The starting design was a 121-residue nanobody set against a loop-rich surface of the mitotic checkpoint protein BUB3.3 from Arabidopsis thaliana.

Target sequence: MSGDRLEFENPIEDAVSRLRFSPQSNNLLVASWDSYLRLYDVESSSLSLELNSQAALLDCCFENESTSFTSGSDGFIRRYDLNAGTVDTIGRHDDISTSIVYSYEKGEVISTGFDEKIKFWDTRQRESLVFSTDAGGAVGCVTVSGNNLVVCVDASMHIYDLRNLDEAFQSYASQVEVPIRCITSVPYSRGYAVGSVDGRVAVDFPNTSCSSEIKYSFRCHPKSRNGRLDGVCINAIEFSPCGSGTFVTGDNEGYVISWNAKSRRRLNELPRYSNSIASLAFDHTGELLAIASSHTYQDAKEKEEAPQVFIHRL

Starting nanobody: QVQLQESGGGLVQPGGSLRLSCAASGFTFSSYAMSWVRQAPGEGREWVSSISWSGGSTYYADSVKGRFTIARDNVKNTLYLLMDSLKSDDTAVYYCAKHSYGLPWSRFDVWGQGTQVTVSS

Co-folded model of the target and the binder:
Amino acid sequence: MSGDRLEFENPIEDAVSRLRFSPQSNNLLVASWDSYLRLYDVESSSLSLELNSQAALLDCCFENESTSFTSGSDGFIRRYDLNAGTVDTIGRHDDISTSIVYSYEKGEVISTGFDEKIKFWDTRQRESLVFSTDAGGAVGCVTVSGNNLVVCVDASMHIYDLRNLDEAFQSYASQVEVPIRCITSVPYSRGYAVGSVDGRVAVDFPNTSCSSEIKYSFRCHPKSRNGRLDGVCINAIEFSPCGSGTFVTGDNEGYVISWNAKSRRRLNELPRYSNSIASLAFDHTGELLAIASSHTYQDAKEKEEAPQVFIHRL
Amino acid sequence: QVQLQESGGGLVQPGGSLRLSCAASGFTFSSYAMSWVRQAPGEGREWVSSISWSGGSTYYADSVKGRFTIARDNVKNTLYLLMDSLKSDDTAVYYCAKHSYGLPWSRFDVWGQGTQVTVSS
């Protein structure tokens, strides 16, 4: 295991669902199924707050240094005042809400759920829910980059133009051809990198006119093929913000592997973690990588040892 | 005290139908996902079907997909399993199980006593 383990006042009692660094600081959000949202100041190595709620938290995002949001197993979208240490609800999906992101371009919170809806929330309005549209299926993962929202349904990316939400989404079939488990935007292009339930990574360029943007795919563990039905699910994929083309993958076997998307080379592999890798996050400088070693409930054979969060210095 | 009580099992011929019920008490039923799990003689427990807290999301094992329907009534605090086109392989004790959260893939925390389903000619 690599990196410094974080310590919490209330130990994490169930799965870590999402780690997110602030885009402006080394503040780290930790969302957990144990219903706590935790804020950790990585620079000072201190826990800033822990806020309890009534449901498993499945995703989180920052609006800014003082405000964050979660999506939960009960469908509620919760707003957190990180200075006052308070939480309230701003709305609800009609079923489990699995993903939540903040669009700085629109100034809005975007959530998805098993009700197959994409909901847009603007807390500056009297009625927070400002728009709702169909996802085209059960949403597995989401990313937002500039004016594009990408919602993954099975092996497809459903691409929305945030400037023209009245128009139908654009469907793009990923090269992995199996369910997409995680997605991230390529920071130096209009591409996307996806990780699949069967251990593949694909870099796709929907609707590119650039001849140098050539899509490709590969398996993270080529020599581990023994006909296993469970495969090695890729739970997390994140690009370093520094523009070098470095990205990291985290999988169900506890491996964190770094790659370069431009040279298409495997760079480094961290010592194996005890649980699955449930989430990865780079800090805004790319110097720190937060790693959640935690079961995900996506594979019945997963170990369920105590969830832990590590900070690895690059 | 959290309690789950199954009913509706019995003897049925191949191709027949049964409806199982699970009456829930002692907790806020509409806050939790629910499942049916079965156990054939001499076998381990086999997951059959799950339903989210709202009833909007349903899941089935491949062995029962298209033949079984899970449903819930959050006013009556009752879980259902409608079983059609029954086969001899469906013979088992069927258990109602409560999940720890509103998600159908979270841990089970409470089980019912089970109801016997026997499919024989």

Residues are numbered sequentially along each chain, not by an antibody scheme. All structures were predicted, and every binding outcome was computed from them rather than measured.

In the binder's CDR2, Ser52, Ser54 and Ser57 hydrogen-bonded to target Asp95, with Trp53 packed alongside. In CDR3, Tyr101, Leu103, Trp105 and Ser106 gathered around target Trp33, while Arg107 formed salt bridges with target Asp14 and Glu304. Each step applied one or more swaps to the template, the best design so far.

## Step 1: S30T+V110Y

Neither Ser30 in CDR1 nor Val110 in CDR3 had a steady contact with the target. Predicted binding was reduced. The backbone of Thr30 gained a hydrogen bond to target Arg92, but binder Arg107 lost its bond to target His295 and its packing against Tyr297, which may have outweighed it.

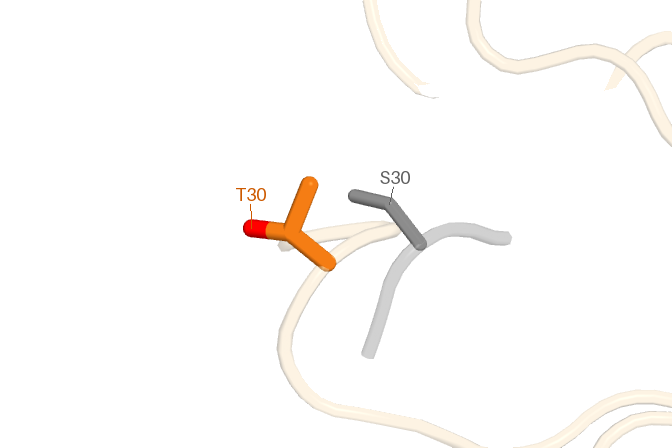
S30T, with no target residue near enough to draw; close-ups show the old side chain in gray, the new in orange and any target residues in blue. Each close-up shows one of several predicted models, with close polar atoms joined by dashes; the discussion ignores those that don't recur across predictions.

## Step 2: A33S+V110Y

Like Val110, the binder's Ala33 in CDR1 made no lasting target contact. The pair brought a predicted loss. No reliable pose emerged, so contacts could not explain it.

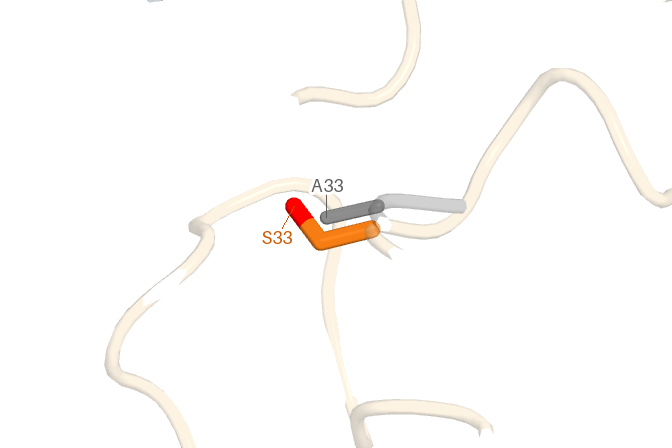
A33S, with no target residue close enough to show.

## Step 3: H99L+V110Y

Both swaps replaced CDR3 residues that lacked a steady target partner. Predicted affinity fell sharply, and the binder could not be placed with confidence. His99 may have supported the loop's shape, though its swap was never tested alone.

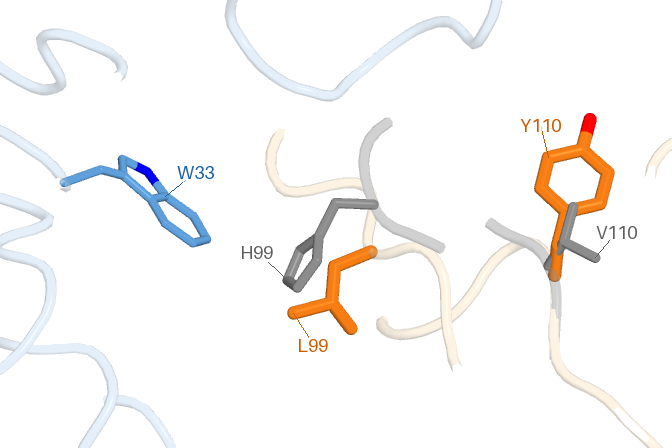
H99L+V110Y with target Trp33, the old binder overlaid on the new pose.

## Step 4: Y59F+L103M+V110Y

Tyr59 in CDR2 only grazed target Phe114, Leu103 lay against target Trp33, Leu58, Ser73 and Ile96, and Val110 had no partner. The result was a large predicted gain, and this design became the template.

Phe59 now packed against Phe114, Met103 kept leucine's neighbours, and binder Trp105 reached Ile96. Tyr110 stayed out of contact. Removing the hydroxyl at 59 may have let the aromatic rings meet, and flexible methionine may have fitted more easily, but no swap could be credited alone.

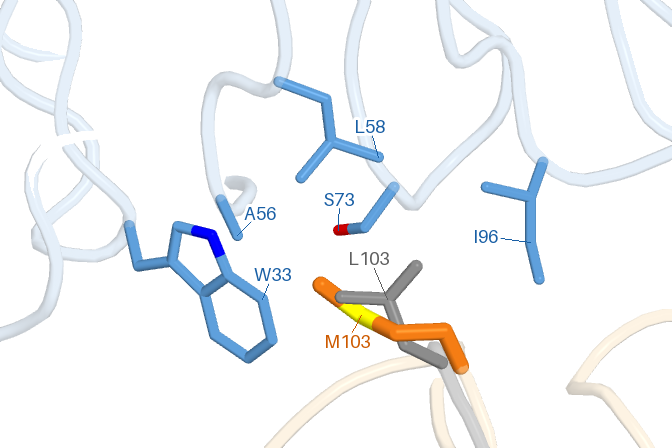
L103M among target Trp33, Ala56, Leu58, Ser73 and Ile96.

## Step 5: Y32F+S100R+M103L

Tyr32 in CDR1 and Ser100 in CDR3 had no steady contacts, while Met103 occupied the largely nonpolar patch by target Trp33. Predicted affinity fell. Arg100 formed a salt bridge with target Asp14, but binder Arg107 let go of target Tyr297, and Ser57 lost its backbone bond to target Asp95. The new charge pair apparently did not compensate for the other changes.

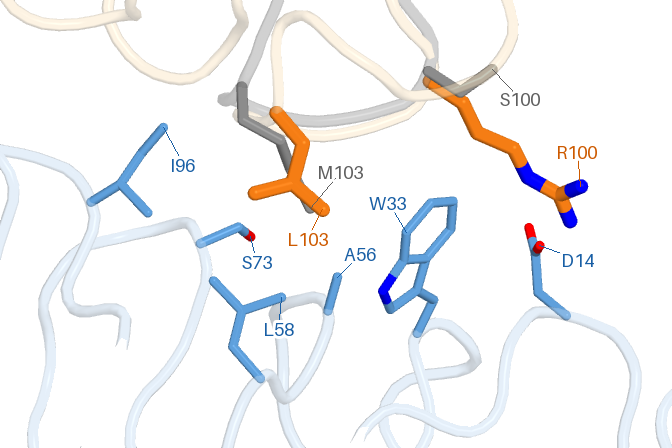
M103L and S100R with target Asp14, Trp33, Ala56, Leu58, Ser73 and Ile96.

## Step 6: F59Y+M103F

Binder Phe59 rested on target Phe114, and Met103 on the Trp33 patch. Predicted binding was probably reduced. Phe103 added target Ala56 to its neighbours, while Tyr59 again only brushed Phe114. Either the restored hydroxyl or the bulkier ring could have been responsible.

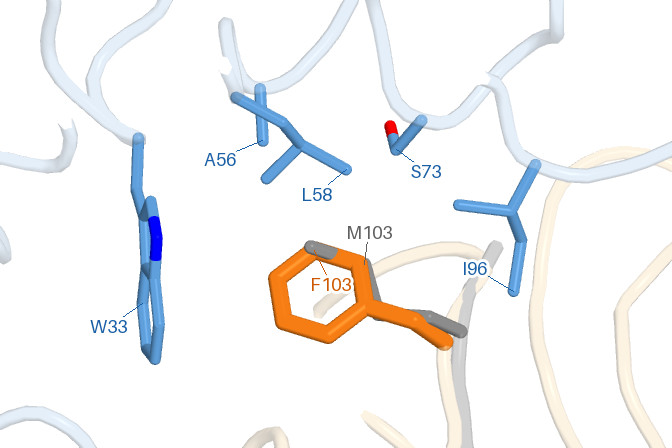
M103F beside target Trp33, Ala56, Leu58, Ser73 and Ile96.

## Step 7: Y32F+S100K+S106A

Of these three binder residues, only Ser106 had a steady contact, with target Trp33. Predicted affinity rose slightly, and all three swaps were carried forward. Lys100 paired with target Asp14, while Ala106 hardly met Trp33. The complementary charge may have helped, but arginine had made the same bridge in step 5, so that contact was no guarantee.

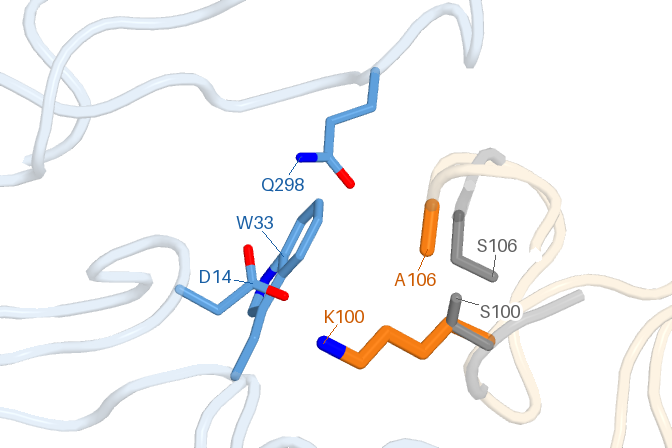
S106A and S100K near target Asp14, Trp33 and Gln298.

## Step 8: F27G

Phe27 in CDR1 had no steady hold on the target. Removing its ring left predicted binding essentially unchanged, and the template stayed. Gly27 made no contact either. In CDR2, hydrogen bonds to target Asp95 shifted from Ser57 to Trp53, perhaps an even trade.

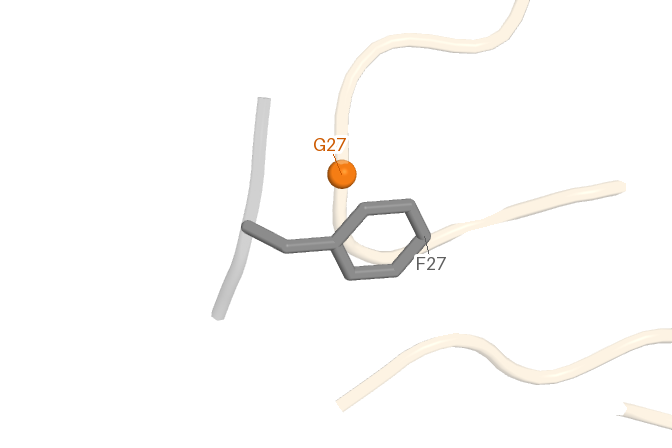
F27G, with no target residue within drawing range.

## Step 9: M103I+R107K

In this template, Met103 touched target Trp33, Ala56 and Ile96, and Arg107 paired with target Glu304. A predicted loss followed. Ile103 remained on the patch, and Lys107 kept the salt bridge while packing against target Tyr297. The cost may have lain elsewhere, since binder Ser57 lost its bonds to Asp95, although step 8 had tolerated that.

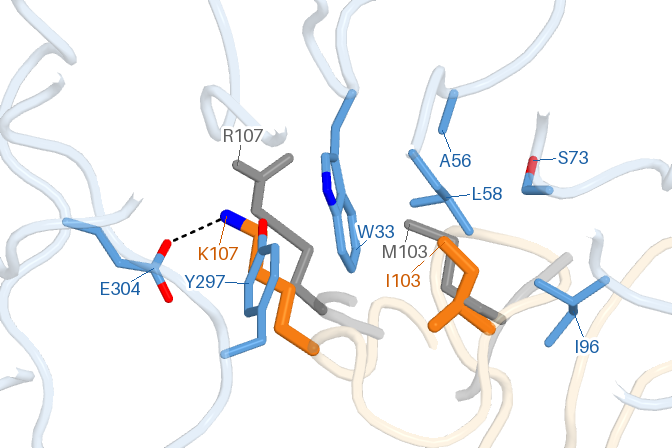
M103I+R107K with target Trp33, Ala56, Leu58, Ser73, Ile96, Tyr297 and Glu304.

## Step 10: F27G+S57I+M103I

Binder Ser57 hydrogen-bonded to target Asp95, Met103 sat on the Trp33 patch, and Phe27 had no partner. Predicted binding was slightly improved, making this the new template.

Ile57 packed against target Phe114, Glu116 and Ala138, while Ile103 touched Trp33 and Ser73. Exchanging polar bonds for a broader nonpolar contact at 57 was a plausible cause, as F27G alone had been neutral, but S57I was not isolated.

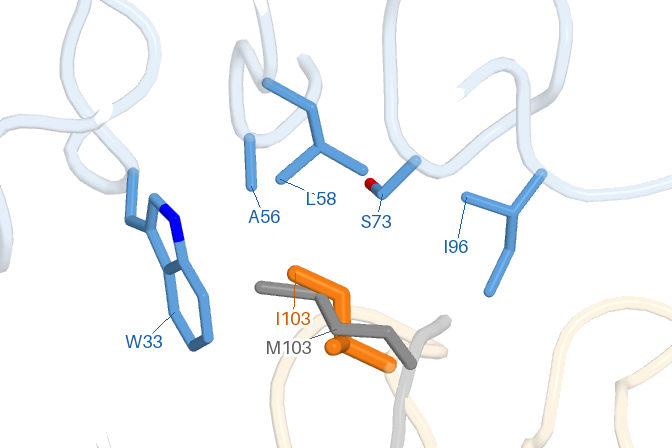
M103I facing target Trp33, Ala56, Leu58, Ser73 and Ile96.

## Step 11: I103F

The binder's Ile103 lay against target Trp33 and Ser73. This single swap caused a large predicted loss. Phe103 reached further, adding target Ala56, Leu58 and Ile96, yet in CDR2 Trp53 left target Ile96 and Ile57 left Glu116. The rigid ring was probably too bulky to fit without shifting the binder. Touching more residues did not mean fitting better.

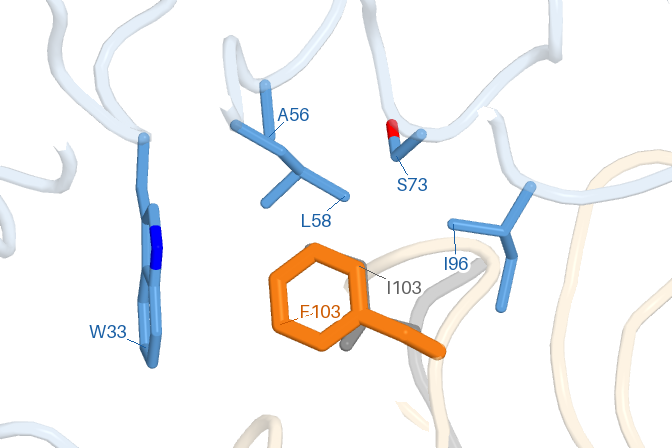
I103F against target Trp33, Ala56, Leu58, Ser73 and Ile96.

## Step 12: F32Y

Binder Phe32 made no steady target contact. With its hydroxyl restored, predicted affinity fell. Tyr32 found no partner either, but binder Ser54 lost its hydrogen bond to the backbone of target Asp94, suggesting an indirect effect on CDR2.

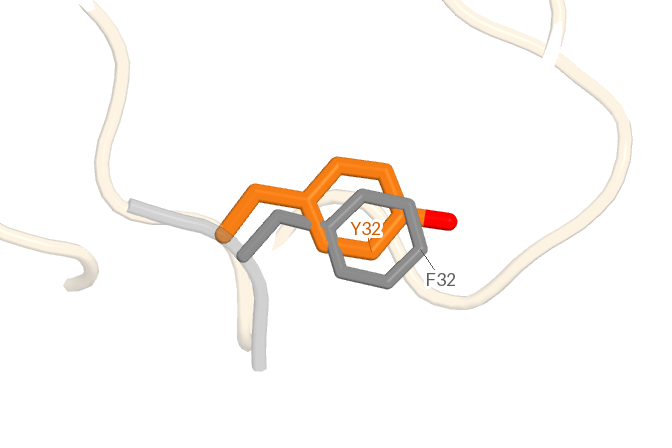
F32Y, with no target residue near enough to appear.

## Step 13: F32Y+R107K+Y110H

Binder Arg107 leaned on target Tyr297 and bridged to Glu304, whereas Phe32 and Tyr110 had no lasting contacts. Together the swaps reduced predicted binding. Lys107 preserved arginine's contacts, and His110 made none. Given step 12, F32Y was the likeliest cause.

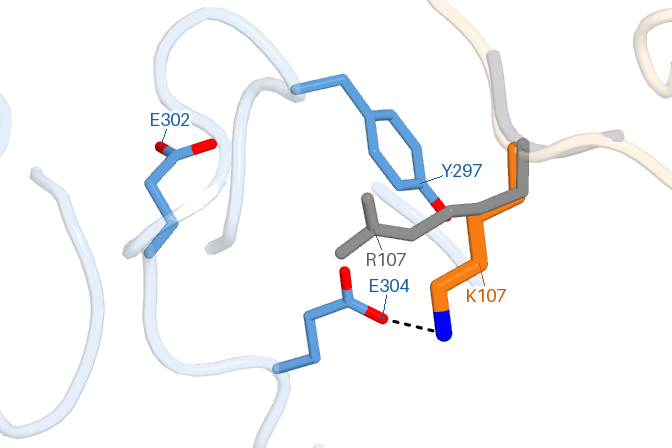
R107K near target Tyr297, Glu302 and Glu304.

## Step 14: G56K+Y110H

Gly56 in CDR2 bonded through its backbone to target Asp95, and Tyr110 had no partner. A slight predicted gain carried both swaps into the template. Lys56 packed against target Asp115 and Glu116, and binder Trp105 regained target Ile96. A positive side chain plausibly suited this acidic edge, although no salt bridge appeared and an indirect contribution from His110 could not be excluded.

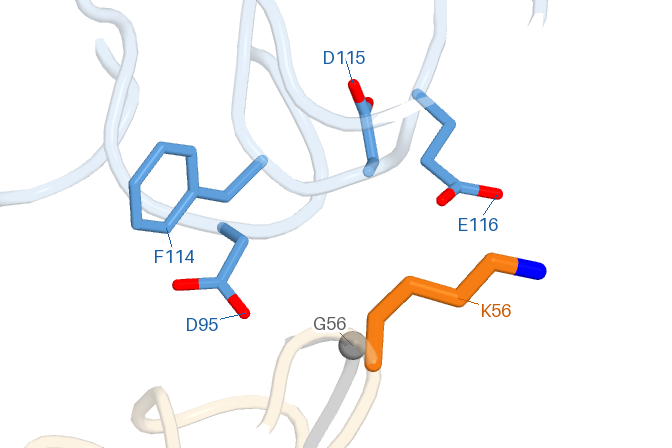
G56K beside target Asp95, Phe114, Asp115 and Glu116.

## Step 15: F32Y+R107K

Binder Phe32 still lacked a partner, and Arg107 still engaged target Tyr297 and Glu304. Predicted binding was about unchanged, so the template was retained. Lys107 made the same contacts as arginine, suggesting that either positive residue could serve here. The contacts did not explain why Tyr32 was now tolerated.

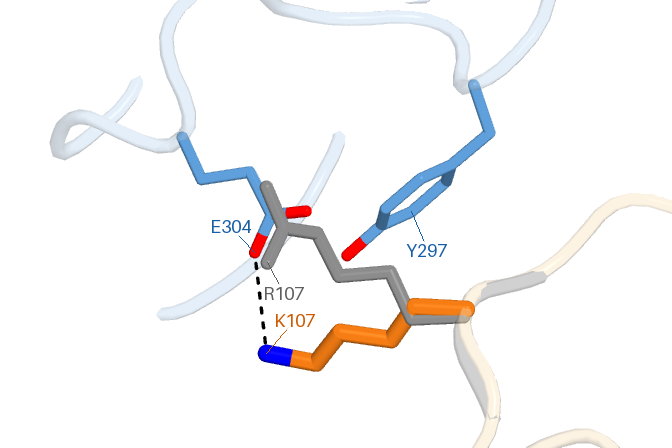
R107K with target Tyr297 and Glu304.

## The resulting design and the target's preferences

The best design came from step 14, and its predicted binding was greatly improved over the start. It carried F27G+Y32F+G56K+S57I+Y59F+S100K+L103I+S106A+V110H, and its interface was modelled with confidence.

Final nanobody: QVQLQESGGGLVQPGGSLRLSCAASGGTFSSFAMSWVRQAPGEGREWVSSISWSGKITFYADSVKGRFTIARDNVKNTLYLLMDSLKSDDTAVYYCAKHKYGIPWARFDHWGQGTQVTVSS

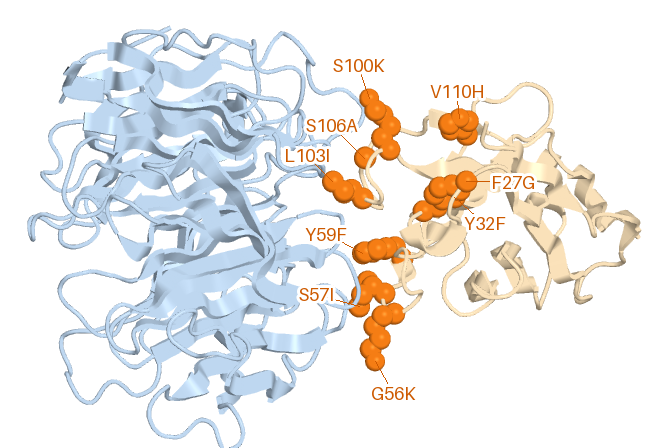
The final complex, with the target in pale blue, the binder in pale orange and side chains that differ from the start as orange spheres.

The predictions favored a nonpolar CDR3 cluster around target Trp33, built from Tyr101, Ile103, Trp105 and Ala106, with a positive residue at binder position 107 facing target Glu304. In CDR2, the small polar Ser52 and Ser54 bonded to target Asp95, with Trp53 packed beside it. Those three, like Tyr101 and Trp105, were never varied, so their importance was inferred from contacts alone.

The favored designs placed hydrophobic Phe59 and Ile57 against target Phe114, Lys56 by the acidic target Asp115 and Glu116, and methionine or isoleucine at 103, though each arrived alongside other swaps. The predictions argued most clearly against phenylalanine at binder position 103, and less firmly against tyrosine at 59 or 32. They also suggested caution with binder Ala33 and His99, where swaps made together with V110Y left no reliable pose even though neither residue had a steady target contact.